A site made of two neighbouring stretches of helix and their adjoining loops poses a mixed chemical problem. Its nonpolar side chains invite burial, its exposed backbone needs hydrogen-bond partners, and its charged groups are costly to strip of water. Such a site, on a DUF3168 domain-containing protein from Mycetocola reblochoni, was the target for a nanobody. All structures and binding effects described here were computed, not measured.

The target sequence was: MVNVEAALVQYLNGTGVVQAFTDVPADRPAQFVTVERTGGALSSVVRDQVSLAVQVWGGTRYEASELALTVRDTITRSVFNIPGFARVRVEGLYNFPDPDSKQARYQLTVEVIARADY

The starting nanobody was: DVQLVESGGGLVQAGGSLRVSCAASGRTSSINAMGWFRQAPGKEREFVAAIAWKVGITYYADSVKGRFTISRDSAKNTVYLQMNSLKPEDTAVYYCAATNGPMLGLRTSDDYVDYWGQGTQVTVSS

Modelled complex:
């Protein structure tokens, strides 16, 4: 059984595209990504359906939107690079600024189908 | 202890094409991304394009999107910049850059660059 959240974080870091975390770090880089599982269900004995929120932090609002497009492309490629990922879809991309810090941030809603027998 | 050596610069007419390349040698295993910056006379050095080494994800400055293509040959540790539809405004010294950090950091600041090449001149005439 693949821990989809951890696998996506490891993949993003391994690509060298952007730094990724499961929690907002205490010492925030100028640009980074957070990945959080928001739901999902074991849809069959062989399929695990996982919903993720991926938040892209950085820069100005324009810069964060551009980073989110690149991160979306990188996440879409994860199906070819993470063992056990059968399907990856980015279902949404929207402006989601941090209310506390006012830091620019975009959110991606990501659906993953992973092999449950893996 | 990484060395970057650019080649392929020169003079080209507006509307023409040119390919520059950059070969990396030394302790290259820690390189996450490579890319190009350029500096025109009297201007600050600006980001042009980058490629994430392992996955081939690319990122371009708005001024070159659709005209320039960055690519890599991982067997030769070499990055290329194919420059098409060249304009006089593209005249600059083009610097190869490499980083041990994230590719997207290169867009925000040249402080993210860990290794620089010496540069190659590209001149676009009318």
């Amino acid at each position: 059984m693949v821990n989809v959240e951890a696998a996506l974080v490891q993949y993003l870091n391994g690509t060298g595209v952007v730094q990724a975390f499961t929690d907002v770090p205490a010492d925030r880089p100028a640009q980074f990504v957070t990945v959080e599982r928001t739901g999902g269900a074991l849809s069959s004995v062989v399929r695990d359906q996982v919903s993720l929120a991926v938040q892209v932090w950085g820069g100005t609002r324009y810069e964060a939107s551009e980073l989110a497009l690149t991160v979306r492309d990188t996440i879409t490629r994860s199906v070819f690079n993470i063992p056990g990922f059968a399907r990856v879809r980015v279902e949404g991309l929207y402006n989601f600024p941090d209310p506390d810090s006012k830091q620019a941030r975009y959110q991606l809603t990501v659906e993953v189908i992973a092999r449950a027998d893996y | 202890d990484v060395q970057l050596v650019e080649s392929g610069g020169g003079l080209v007419q507006a509307g023409g094409s040119l390919r520059v390349s950059c070969a990396a040698s030394g302790r290259t295993s820690s390189i996450n991304a490579m890319g190009w910056f350029r500096q025109a006379p009297g201007k600050e050095r600006e980001f042009v394009a980058a490629i994430a080494w392992k996955v081939g994800i690319t990122y371009y400055a708005d001024s070159v999107k659709g005209r320039f293509t960055i690519s890599r040959d991982s067997a030769k540790n070499t990055v290329y910049l194919q420059m098409n539809s060249l304009k006089p405004e593209d005249t600059a010294v083009y610097y190869c850059a490499a980083t041990n950090g994230p590719m997207l950091g290169l867009r925000t600041s040249d402080d993210y660059v860990d290794y620089w090449g010496q540069g190659t001149q590209v001149t676009v005439s009318s």

Residues are numbered sequentially along each chain, not by an antibody scheme. In the starting model, M103 and L104 of the binder's third complementarity-determining region (CDR3) formed backbone hydrogen bonds with the target loop around G16 and V17. CDR2 lay against target T15, V17, D73 and R77, while framework residues D62 and K65 reached target Y62 and E66. This design was the first lead, and each mutant was made from, and compared with, the current lead.

V55A/G101S/R107K was predicted to weaken binding greatly. In the lead, V55 of CDR2 rested on target T15 and hydrogen-bonded through its backbone to target R77. In CDR3, G101 grazed target G16 and R107 formed a salt bridge with target E63. The mutant could not be placed reliably on the target, so its contacts were unknown and no single replacement could be blamed.

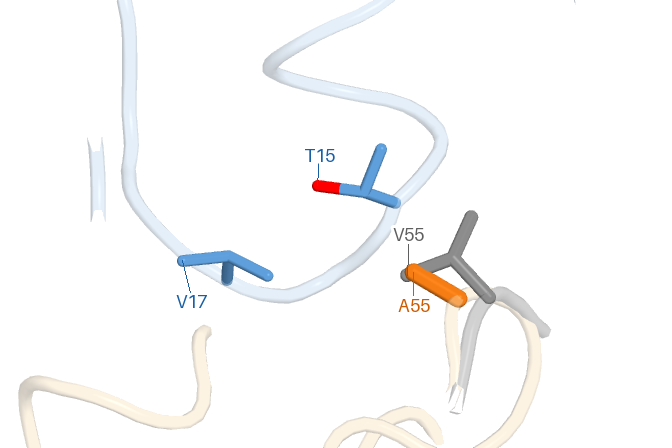
Binder replacement V55A is shown near target T15 and V17, with the old side chain gray, the new one orange and target residues blue. Each close-up shows one of several predicted models, with close polar atoms joined by dashes; the text goes by what most predictions agree on, which may be fewer bonds.

As I read the prediction, L104G/R107G was a large loss for binding. Binder L104 had nestled among target V17, V18, L67 and T70, spanning loop and helix. No dependable pose emerged, but two glycines would remove both this nonpolar packing and the salt bridge to target E63, and might also loosen CDR3.

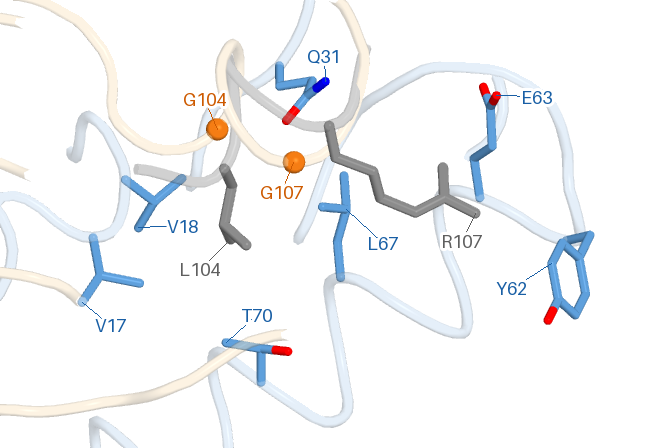
L104G/R107G is overlaid on the earlier design's pose, near target residues including V17, V18, E63, L67 and T70.

With T108N, the binder was expected to hold the target less firmly. T108, in CDR3, had leaned on target Q31. Asparagine is more polar and lacks threonine's branched shape and methyl group, which may have mattered, although the mutant's position was too uncertain to show this.

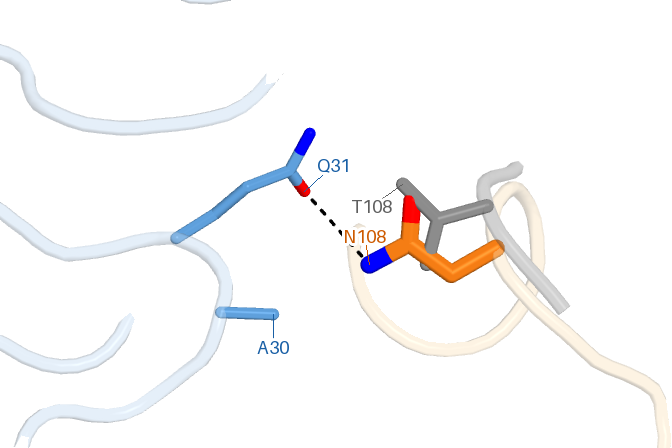
Binder replacement T108N is shown with target A30 and Q31.

M103Y/G105L/T108R sharply weakened predicted binding. Within CDR3, M103 had packed against target V17 alongside its backbone bonds, while G105 only skimmed target Q31 and T108 lay against it. All three side chains grew, so crowding was plausible, but there was no trustworthy complex in which to locate it.

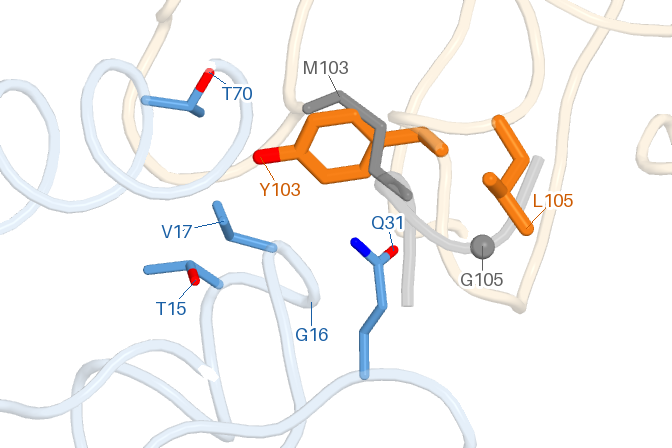
M103Y and G105L are shown with target T15, G16, V17, Q31 and T70.

I took I57V/Y59R/G105L to be a loss for computed binding. In CDR2, R59 gained a salt bridge with target E66 and packing on T70, both of which the tyrosine had scarcely reached, and in CDR3 L105 met target Q31. However, the shorter V57 touched target T74 and R77 where isoleucine had covered V17, D73 and R77. Binder R107 also lost its salt bridge to target E63, and T108 its contact with target Q31. The new interactions apparently did not repay the combined cost.

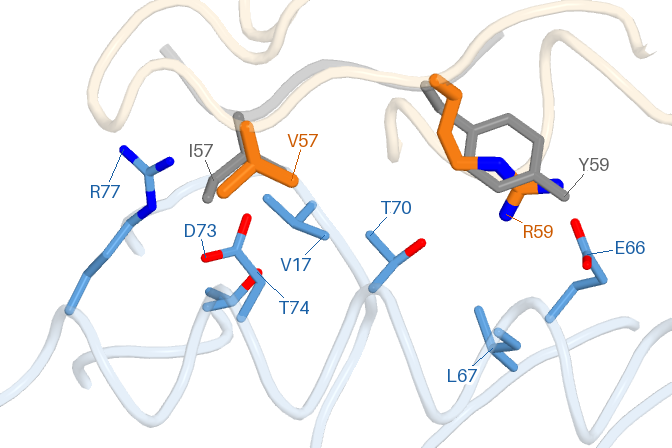
I57V and Y59R are shown among target residues including V17, E66, T70, D73, T74 and R77.

With K54I, the modelled binder held the target far less firmly. This CDR2 lysine had only brushed target G14 and T15, and the mutant had no well-defined pose, so the contacts did not explain the result. A branched, nonpolar side chain may simply be ill suited to the edge of this interface.

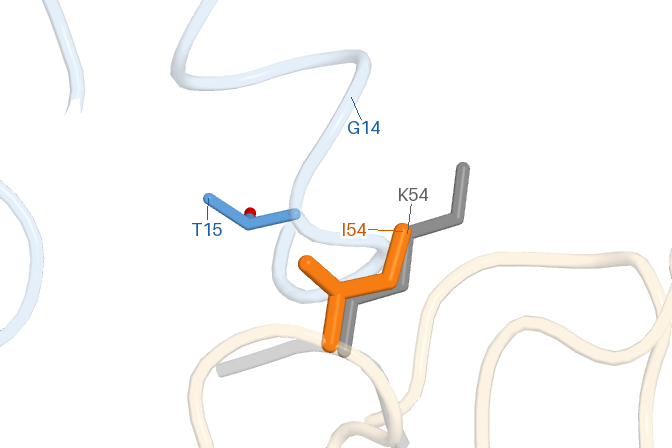
Binder replacement K54I is shown beside target G14 and T15.

I31T/G105L improved predicted binding and became the current lead. Binder position 31, in CDR1, made no persistent target contact as either residue, whereas L105 packed against target Q31, which glycine had hardly touched. The added packing was the more visible explanation, although an indirect contribution from I31T could not be excluded.

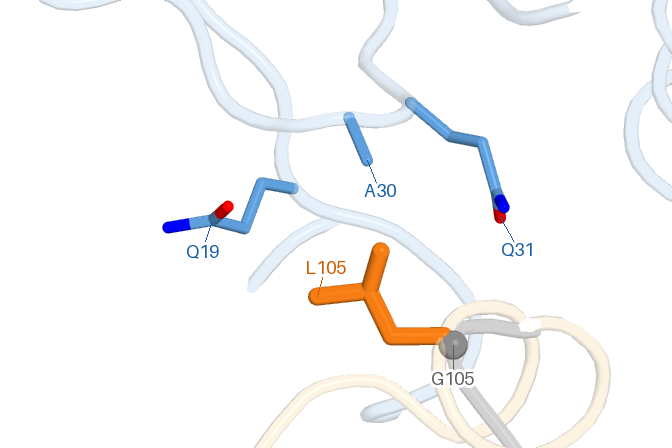
Binder replacement G105L is shown with target Q19, A30 and Q31.

By my reading of the models, R107S was a gain for binding, and it was carried forward. The arginine's packing and salt bridge with target E63 gave way to a hydrogen bond from serine to target Q31. In addition, binder Y59 settled onto target T70, and the backbone of binder L105 bonded to target Q31. Exposed salt bridges often yield little once desolvation is paid for, and the small polar residue may have let its neighbours seat better.

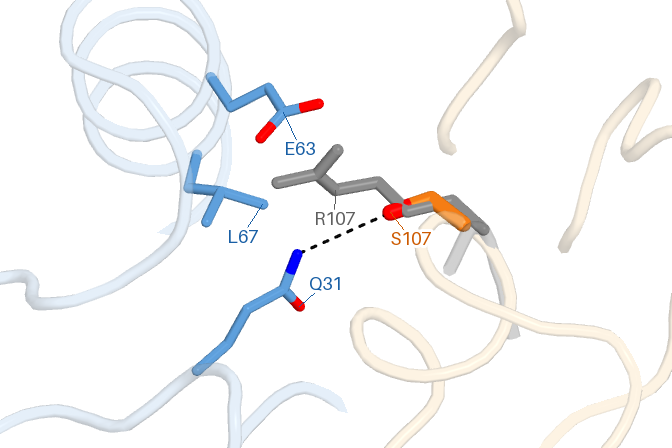
Binder replacement R107S is shown with target Q31, E63 and L67.

With G101R, the binder was predicted to hold the target about as firmly, and the current lead was retained. Like glycine, arginine made only glancing contact with target G16, although binder L105 lost the packing on target A30 that it had in the lead. The position seemed to have room for a long side chain without profiting from it.

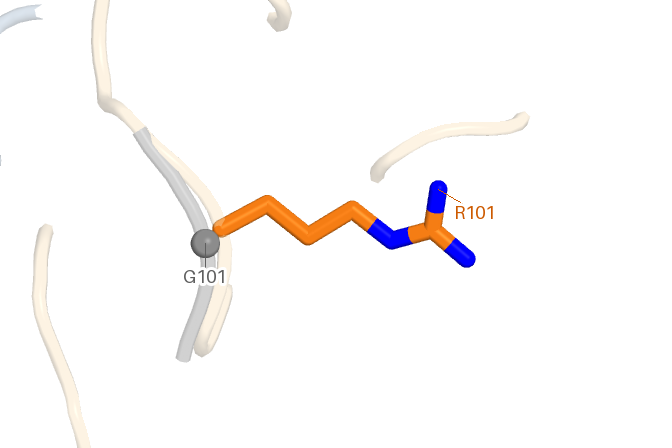
Binder replacement G101R is shown with no target residue near enough to be drawn.

P102L/Y112W severely weakened computed binding. In the current lead, P102 of CDR3 lay on target V18 and Q19, while Y112 only just reached target A30. Proline restricts the backbone, and its removal may have unsettled the adjacent residues that paired with the target loop. The mutant could not be positioned with confidence, however, and the larger tryptophan might also have contributed.

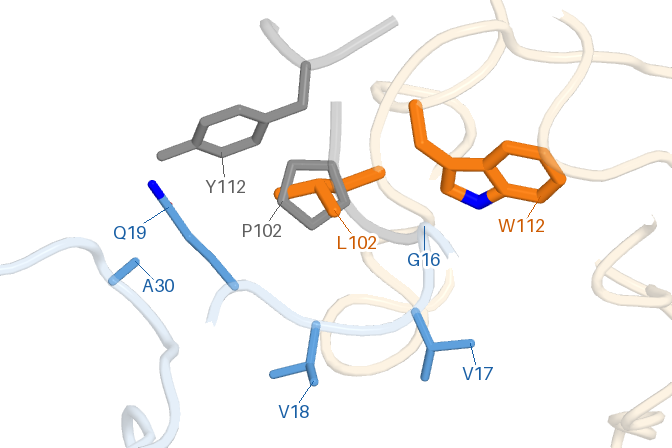
P102L and Y112W are shown with target G16, V17, V18, Q19 and A30.

To my eye, K54L/P102A/L104S was a heavy loss for predicted binding. Binder L54 lacked the hydrogen bond that lysine by now made to the backbone of target G14, and A102 kept target V18 but not Q19. Binder S104 preserved the backbone pairing with target V17, yet its packing shrank from V17, V18, L67 and T70 to L67 alone. Binder I57 and Y59 also came away from target D73 and T70, respectively, and L105 lost its backbone bond to target Q31. Backbone pairing thus appeared insufficient without the surrounding side-chain contacts.

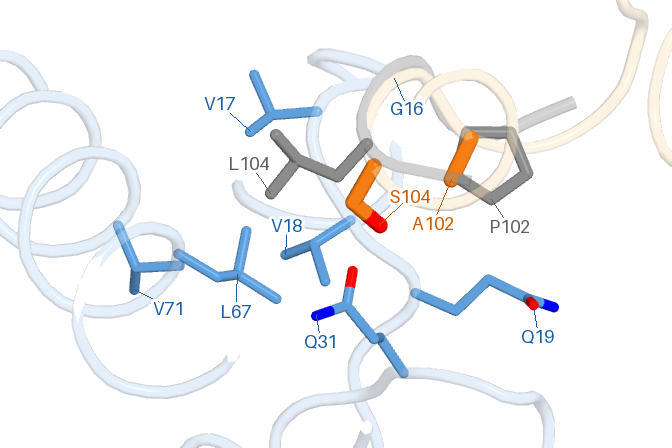
L104S and P102A are shown among target residues including V17, V18, Q19 and L67.

With A52L, the binder was expected to hold the target much less firmly. This CDR2 alanine sat just within reach of target T15 and V17. No reliable pose was obtained, but the result suggested that light contact did not mean there was space for leucine.

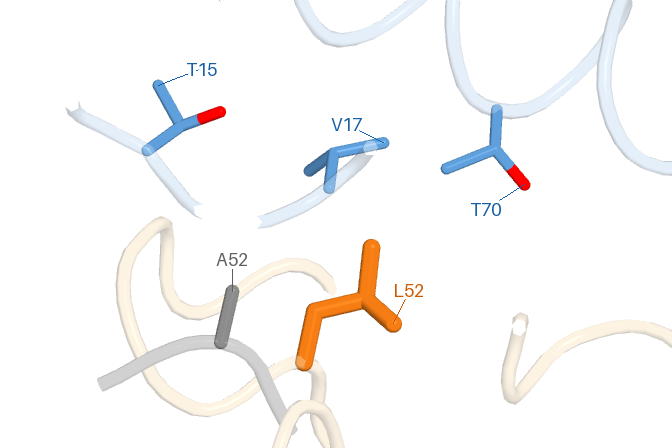
Binder replacement A52L is shown with target T15, V17 and T70.

A52F/I57Y/T108K was predicted to weaken binding greatly. It placed aromatic rings at the small binder position 52 and at position 57, where isoleucine had fitted against target V17, D73 and R77, and it exchanged the threonine on target Q31 for lysine. Excess bulk in CDR2 would agree with the A52L result, but the complex was too uncertain to separate the three effects.

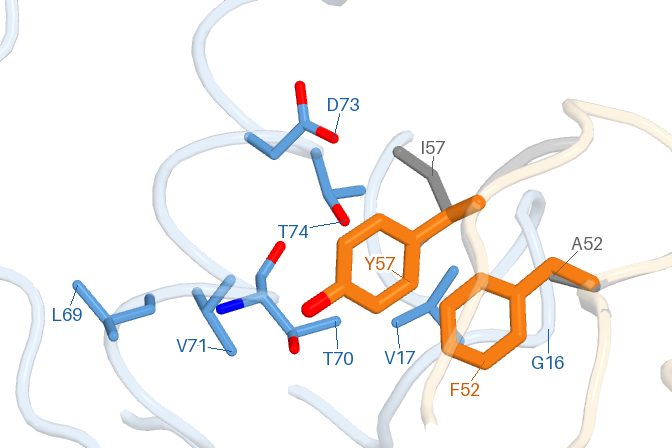
I57Y and A52F are overlaid on the earlier design's pose, near target residues including V17, T70, D73 and T74.

As I saw it, L105E was a loss for modelled binding. Leucine had packed against target A30 and Q31 and made a backbone hydrogen bond to Q31, whereas glutamate merely grazed target Q19, P29 and Q31. A carboxylate probably preferred water to a patch that offered it no compensating charge.

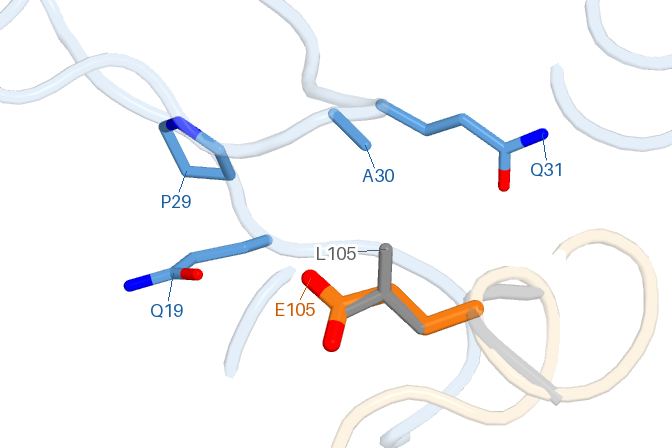
Binder replacement L105E is shown with target Q19, P29, A30 and Q31.

With G56Y/G101R/D111S, the binder was predicted to hold the target more firmly, and the mutant became the current lead. In CDR2, Y56 made a backbone hydrogen bond to target R77, which glycine had only brushed, while V55 gave up its own bond to that residue. Binder K54 lost its bond to target G14, and L105 its packing on target A30. Binder R101 still just grazed target G16, and position 111 had no lasting contact before or after. Because G101R alone had been neutral, G56Y or D111S was the likelier source of the gain, but neither was tested separately.

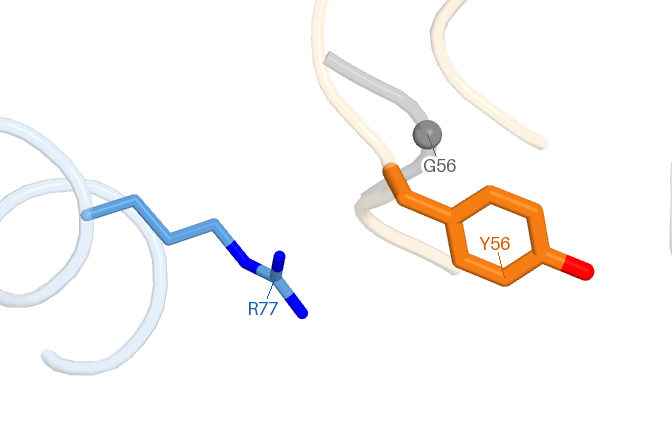
Binder replacement G56Y is shown with target R77.

This design was the best overall. It carried I31T/G56Y/G101R/G105L/R107S/D111S, had a confidently modelled interface, and was predicted to bind far better than the starting nanobody.

Its sequence was: DVQLVESGGGLVQAGGSLRVSCAASGRTSSTNAMGWFRQAPGKEREFVAAIAWKVYITYYADSVKGRFTISRDSAKNTVYLQMNSLKPEDTAVYYCAATNRPMLLLSTSDSYVDYWGQGTQVTVSS

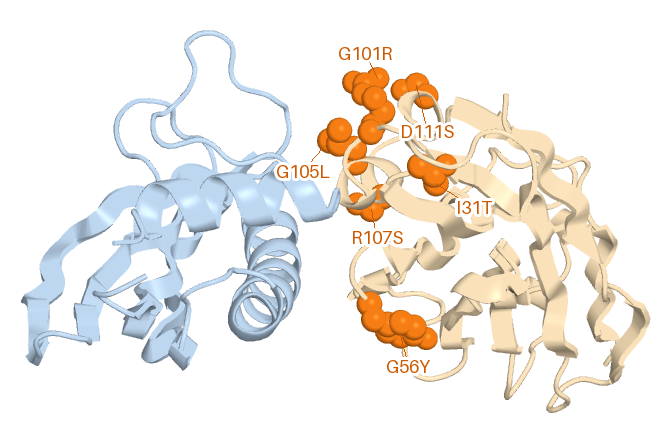
The whole final complex is shown with the target pale blue, the binder pale orange and side chains that differ from the start as orange spheres.

Taken together, the predictions favored a binder whose CDR3 backbone, at M103 and L104, paired with target G16 and V17 and was surrounded by nonpolar packing. Proline at binder position 102 covered target V18, leucine at 104 reached from that loop to target L67 and T70, and isoleucine at 57 linked target V17 to the helix bearing D73, T74 and R77. These binder residues were replaced only in combination, so their individual importance remained an inference. Around them, binder V55 and the backbone of Y56 engaged target R77, Y59 lay on target E66 and T70, and the unvaried N32, D62 and K65 met target G16, Y62 and E66, respectively.

Near target Q31, single replacements favored leucine over glutamate at binder position 105, serine over arginine at 107, and threonine over asparagine at 108. The predictions argued against bulk at binder position 52, a nonpolar substitute for K54, and combinations that cut back L104 or removed P102. They also gave little reason to pursue salt bridges at the expense of close packing.